# Editing a nanobody against a Bacteroidota VOC family protein

The starting design is a nanobody that sits against a VOC family protein from Bacteroidota, using CDR2, CDR3 and part of its framework. All structures and binding outcomes here are computed predictions; none is measured in a laboratory.

Target sequence: MAQINAYLTFAGKCREAMTFYRECLGGELEFIVIEDSPMAGHFPAELQKSILHSSLAKGNLILLATDMTGPDGMVKGNNVSLSVTCDSEAEMNDYFSALSAGGKVTYPLEDFFAGRMGSLVDKFGMYWSVYYDKKSGQ

Starting nanobody: QVQLQESGGGLVQAGGSLRLSCAASAALSGLDGVGWYRQAPGKERAAAAAAFRPGYRYAADSVKGRFTISRDNAKNTVYLQMNSLKPEDTAVYYCAALKLSIKVHDYWGQGTQVTVSS

Modelled complex:
Amino acid sequence: MAQINAYLTFAGKCREAMTFYRECLGGELEFIVIEDSPMAGHFPAELQKSILHSSLAKGNLILLATDMTGPDGMVKGNNVSLSVTCDSEAEMNDYFSALSAGGKVTYPLEDFFAGRMGSLVDKFGMYWSVYYDKKSGQ
Amino acid sequence: QVQLQESGGGLVQAGGSLRLSCAASAALSGLDGVGWYRQAPGKERAAAAAAFRPGYRYAADSVKGRFTISRDNAKNTVYLQMNSLKPEDTAVYYCAALKLSIKVHDYWGQGTQVTVSS
Repeated sequence: MAQINAYLTFAGKCREAMTFYRECLGGELEFIVIEDSPMAGHFPAELQKSILHSSLAKGNLILLATDMTGPDGMVKGNNVSLSVTCDSEAEMNDYFSALSAGGKVTYPLEDFFAGRMGSLVDKFGMYWSVYYDKKSGQ
Repeated sequence: QVQLQESGGGLVQAGGSLRLSCAASAALSGLDGVGWYRQAPGKERAAAAAAFRPGYRYAADSVKGRFTISRDNAKNTVYLQMNSLKPEDTAVYYCAALKLSIKVHDYWGQGTQVTVSS
């Protein structure tokens, strides 16, 4: 069965960012450092401490990330947001507060037709929407 | 089980060109990184050229401008185009591939001999 997963690029900040996301969201965090990877020899000395691949997994919540960039480098945009649907209002409040630390709330948590939601840009420039669906949570 | 099989090696005169192929099983259509190593007689295996998503490319200084990686996803094949070959390019060339997901998987070929004569 096909899946879509977020694969984030941090251009040198992958360890810091993914550690932050683990603190915010929980889950199992793993890193593969380039120097410890099977293909370490294909990278220059200055990249050897960089993160080739990282994963954070908590049930269906999956984030993948890397420090690797292409020839155009990393260009931050606003056209993609990561949406997390929470299992409870308490979880929504905790995630929203933690993710927004050092960042900017763009829409505060507010009620809407089917539940509560808010939006933010975190301190690494990643856009988030945090949702709680009152119909599923009660 | 995923397998990589190199082909296209052989004897070539200095200044010539050669195209190596690395055929992968159908299960490798989503490779995140592909690379070539080479091992000259009496030396350790060394990285030659690689391409990784999202566009990182590597070439050892000794092959820059002469070797180019490409792939044909329809054929599950990775290519190494080697131009302006020199006797010091004589080596066994190994294909390697990397798939990055929640788990990291690496795949290696058996090697193909390239011999460059003066």

Numbering is sequential along each chain, with no antibody scheme. The binder's framework and CDR2 surround target His42, with CDR2 also reaching Phe43 and Met68. CDR3 lies against target Pro38 and Met39, in a loop, and His53 and Ile62, in strands. Each design is made from and compared with the template, meaning the best design so far.

## 1. Leucine in place of Phe52

With leucine at this CDR2 position, predicted affinity is lower, and Phe52 stays. Its ring rests against target Met39, His42 and Phe43, surroundings that plausibly favor a broad aromatic face. The edited binder cannot be placed reliably, so leucine's contacts are unknown.

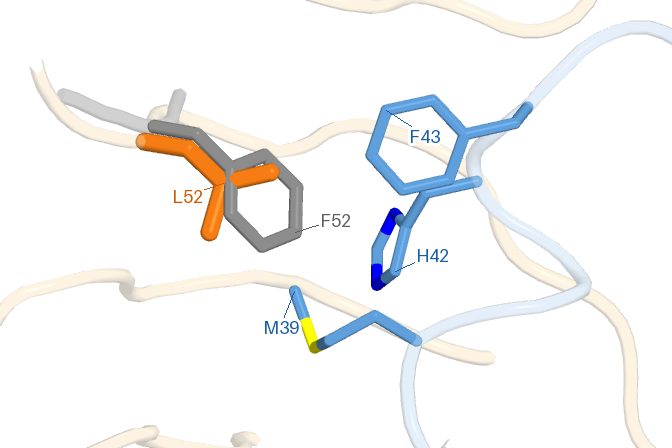
Leucine (orange) in place of binder Phe52 (gray), with target Met39, His42 and Phe43 in blue. The close-ups each come from a single predicted structure, whose polar contacts are dashed; the discussion ignores those that don't recur across predictions.

## 2. Serine in place of Gly35, methionine in place of Pro54

This pair comes out ahead in the prediction and becomes the template. In CDR1, Gly35 only grazes target Met39 and His42, whereas serine hydrogen-bonds to His42. In CDR2, Met54 trades proline's contacts with target Met68 and Thr69 for a backbone hydrogen bond to Gly70. Binder Trp36 loses its backbone bond to His42. Either edit, or both, could account for the gain.

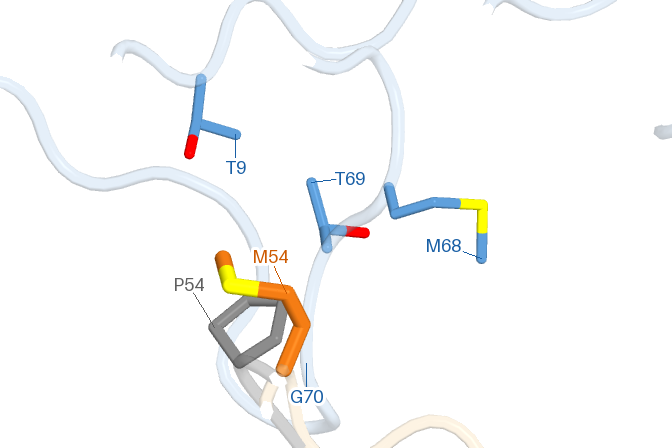
Methionine in place of binder Pro54, with target Thr9, Met68, Thr69 and Gly70.

## 3. Tryptophan in place of Ser101

Tryptophan here puts the design far behind in the prediction and is dropped. Ser101, in CDR3, hydrogen-bonds through its backbone to target His53. Tryptophan could in principle do likewise, and without a dependable model of this complex, the loss is unexplained.

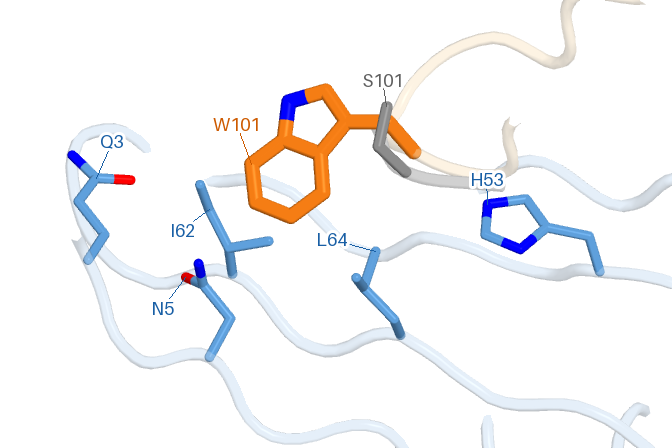
Tryptophan in place of binder Ser101, with target Asn5, His53, Ile62 and Leu64.

## 4. Isoleucine in place of Ser35, valine in place of Ile102

Predicted affinity is far lower, and neither edit is kept. The binder's position becomes uncertain. Isoleucine lacks serine's hydroxyl for bonding to target His42 and may crowd it, while valine shortens a side chain that touches target Ile62. Their effects cannot be separated.

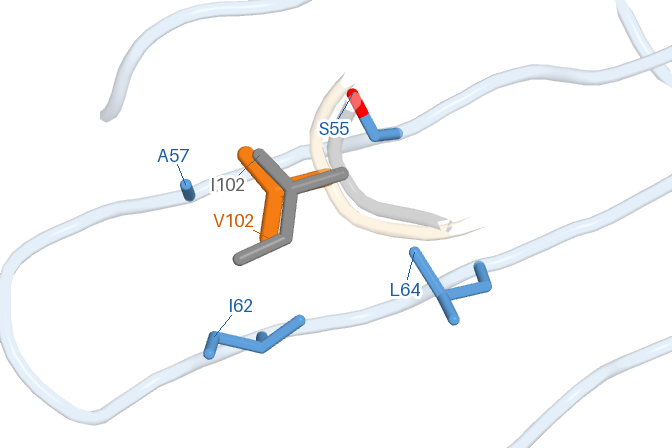
Valine in place of binder Ile102, with target Ser55, Ala57, Ile62 and Leu64.

## 5. Tyrosine in place of Asp106

The tyrosine design has higher predicted affinity and takes over as the template. Asp106, in CDR3, touches target Pro38; tyrosine covers Met39 too, and binder Leu100 picks up target Tyr7. An aromatic ring probably suits this nonpolar stretch of loop better than a carboxylate does.

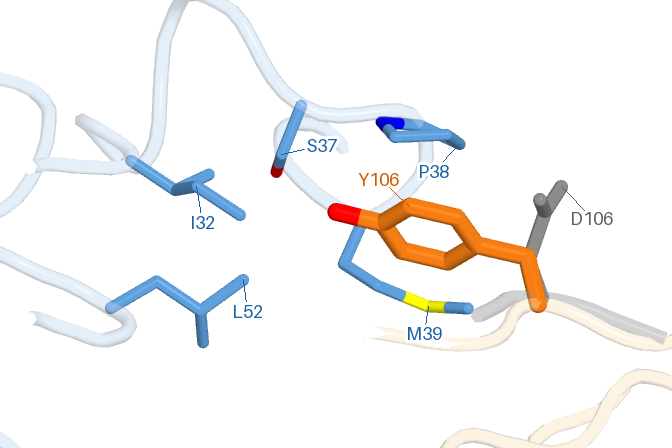
Tyrosine in place of binder Asp106, with target Ser37, Pro38 and Met39.

## 6. Asparagine in place of Tyr58

Asparagine comes out ahead in the prediction and is carried forward. Tyr58, in CDR2, simply leans on target His42. Asparagine keeps that contact and adds a hydrogen bond to the histidine's backbone, suggesting that a short amide fits this spot better.

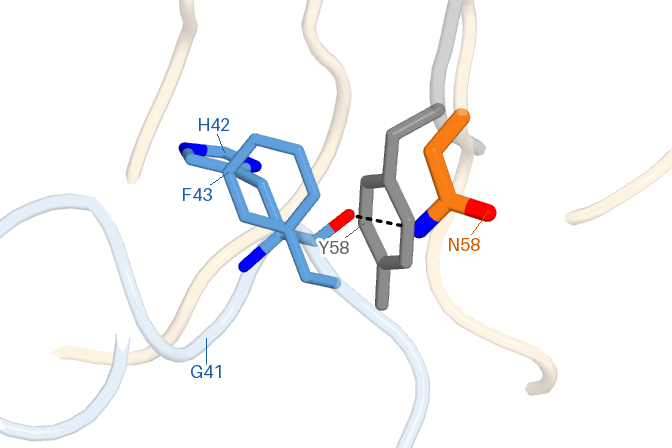
Asparagine in place of binder Tyr58, with target Gly41, His42 and Phe43.

## 7. Tryptophan in place of Ser101, on the current template

This time tryptophan leaves predicted affinity about level, and the template keeps serine. The backbone bond to target His53 survives, and the ring reaches target Asn5, Ile62 and Leu64. Binder Ile102 gains contact with target Ala57 and a backbone bond to Ser55, while binder Lys103 forms a salt bridge with target Glu30. These additions bring no clear benefit. The contrast with design 3 suggests that the edit's effect depends on the surrounding sequence.

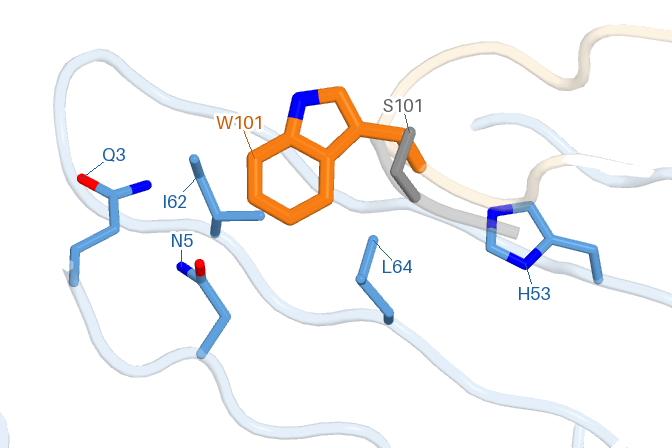
Tryptophan in place of binder Ser101, with target Asn5, His53, Ile62 and Leu64.

## 8. Methionine in place of Phe52, tyrosine in place of Leu100

Together these come out far behind in the prediction and are discarded. Phe52 now touches target Met39, His42, Phe43 and Met68, of which methionine retains only Met39. Tyr100 keeps leucine's contacts with target Tyr7 and His53 and adds Leu52, and binder Ile102 gains the backbone bond to Ser55. Losing the Phe52 ring is the likelier cause, consistent with design 1, though tyrosine may contribute.

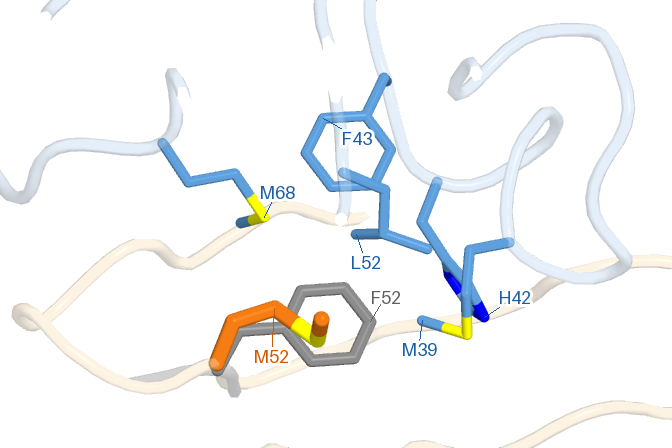
Methionine in place of binder Phe52, with target Met39, His42, Phe43 and Met68.

## 9. Glycine in place of Ser101

Predicted affinity is essentially unchanged with glycine, so serine remains. The backbone bond to target His53 persists, and binder Ile102 again bonds to target Ser55. On this template, position 101 seems to contribute mainly through its backbone.

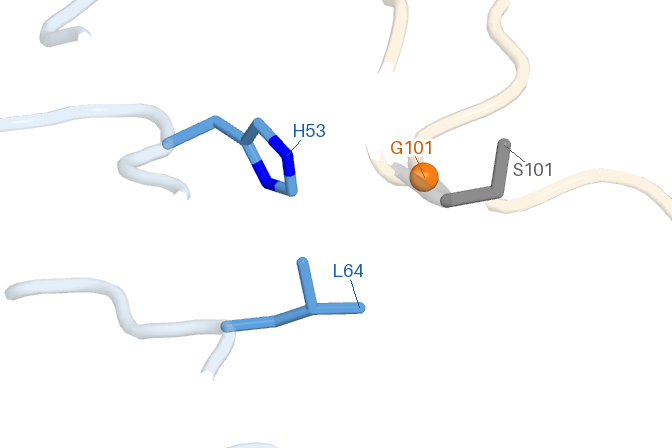
Glycine in place of binder Ser101, with target His53 and Leu64.

## 10. Proline in place of Arg53

Proline gives higher predicted affinity and joins the template. Arginine touches target Tyr7, while proline meets both Tyr7 and Met68. Neighboring binder Met54 gains contacts with target Tyr7 and Thr9, and binder Ser35 recovers a hydrogen bond to His42 that has lapsed in the meantime. Proline may hold CDR2 in a shape that fits this largely nonpolar patch.

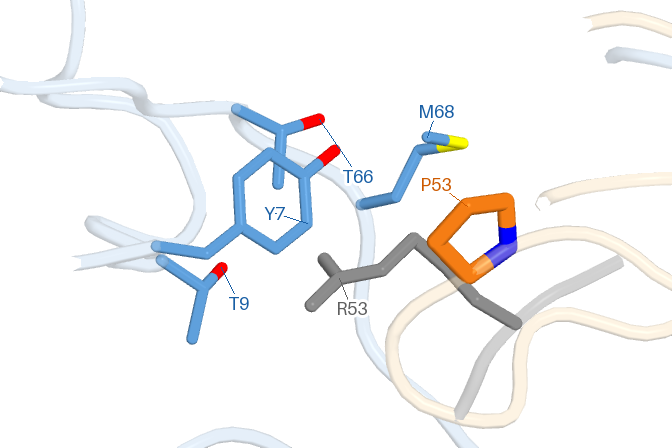
Proline in place of binder Arg53, with target Tyr7, Thr9, Thr66 and Met68.

## 11. Leucine in place of Ile102

Leucine roughly ties with the template in the prediction and is not adopted. Both residues bond through their backbone to target Ser55 and touch Ile62. Leucine gives up the contact with target Ala57, apparently at little cost.

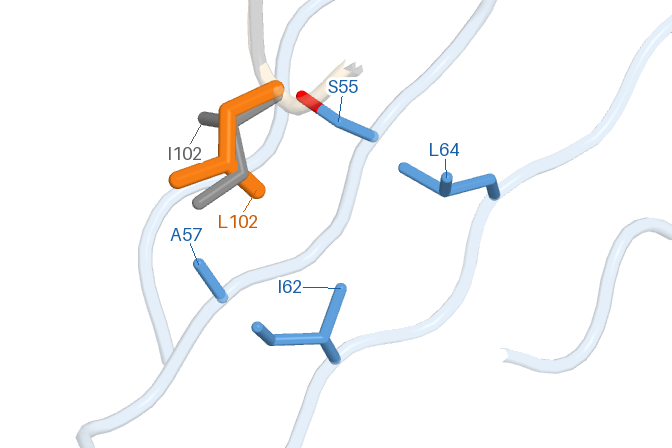
Leucine in place of binder Ile102, with target Ser55, Ala57, Ile62 and Leu64.

## 12. Histidine in place of Tyr56

With histidine, predicted affinity is much lower, so Tyr56 stays. Tyrosine hydrogen-bonds to the backbone of target His42 and lies against Phe43 and Met68. Histidine touches Phe43 and Leu47 but loses the bond and Met68, probably because it is shorter. Binder Pro53 also loses target Tyr7 and Met68, and Met54 loses Tyr7. A new backbone bond from binder Ile102 to target His53 does not compensate.

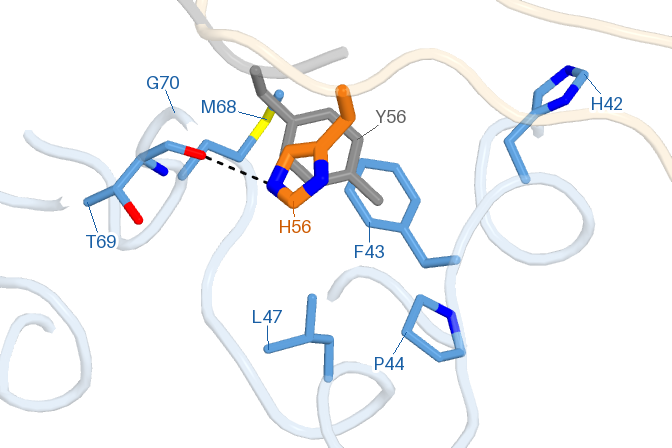
Histidine in place of binder Tyr56, with target His42, Phe43, Leu47 and Met68.

## 13. Asparagine in place of His105

This edit makes no appreciable difference to predicted affinity, and the template stands. Neither side chain holds a consistent contact with the target, which probably explains why.

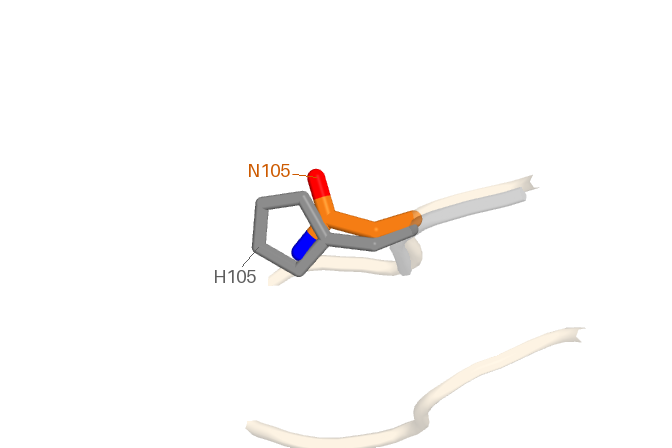
Asparagine in place of binder His105, with no target residue near enough to draw.

## 14. Alanine in place of Leu100

The alanine design falls far behind in the prediction and is set aside. Leucine spans target Tyr7 and His53, whereas alanine reaches only His53. Elsewhere, binder Met54 loses target Met68, Tyr56 loses its bond to His42, and Asn58 no longer rests against His42. Binder Tyr37 and Tyr56 gain target Met39 and Leu47, respectively. Leucine's bulk seems to help seat the whole interface.

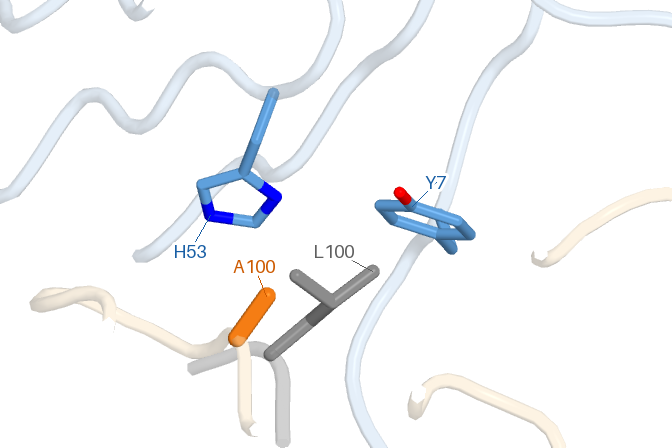
Alanine in place of binder Leu100, with target Tyr7 and His53.

## 15. Aspartate in place of Leu98

Aspartate brings far lower predicted affinity, and leucine is retained. Both touch target Met39, but shielding a charge from water beside methionine is probably costly. CDR2 suffers too: Pro53 loses target Tyr7 and Met68, and Met54 loses Tyr7.

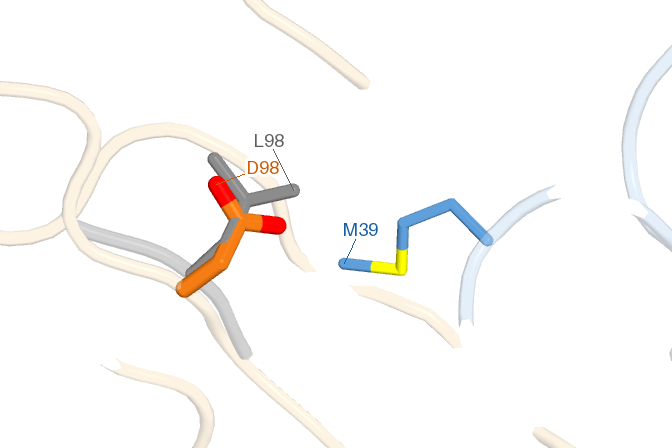
Aspartate in place of binder Leu98, with target Met39.

## What this target wants from a binder

Design 10 is the best overall, far ahead of the start in the prediction and with a confidently modelled interface. It carries Ser35, Pro53, Met54, Asn58 and Tyr106.

Final nanobody: QVQLQESGGGLVQAGGSLRLSCAASAALSGLDGVSWYRQAPGKERAAAAAAFPMGYRNAADSVKGRFTISRDNAKNTVYLQMNSLKPEDTAVYYCAALKLSIKVHYYWGQGTQVTVSS

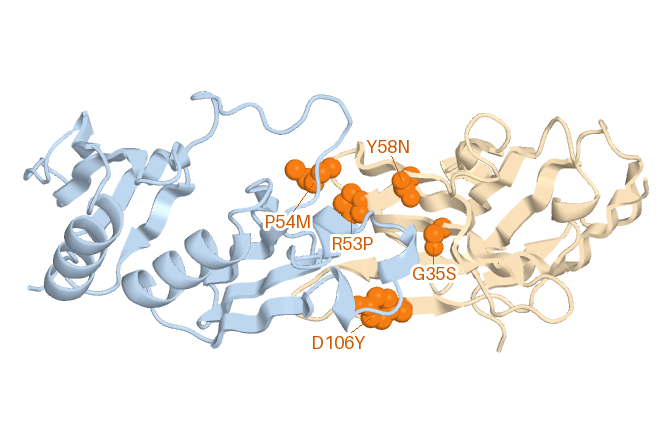
The final complex, with the target pale blue, the binder pale orange and side chains that differ from the start as orange spheres.

The predictions favor surrounding target His42 with hydrogen-bonding side chains, here binder Ser35, Tyr37, Tyr56 and Asn58, alongside the aromatic Phe52. They also favor nonpolar cover nearby: binder Pro53 and Met54 over target Tyr7 and Met68, binder Leu100 across Tyr7 and His53, and binder Leu98 and the Tyr106 ring on the Pro38–Met39 loop.

Binder positions 101 and 102 hold the target's strands through backbone bonds and, like 105, tolerate some variation, although tryptophan at 101 is tolerated on only one of the templates tried. The predictions argue against removing the ring at 52, shortening Tyr56 or Leu100, putting a negative charge at 98, or combining isoleucine at 35 with valine at 102.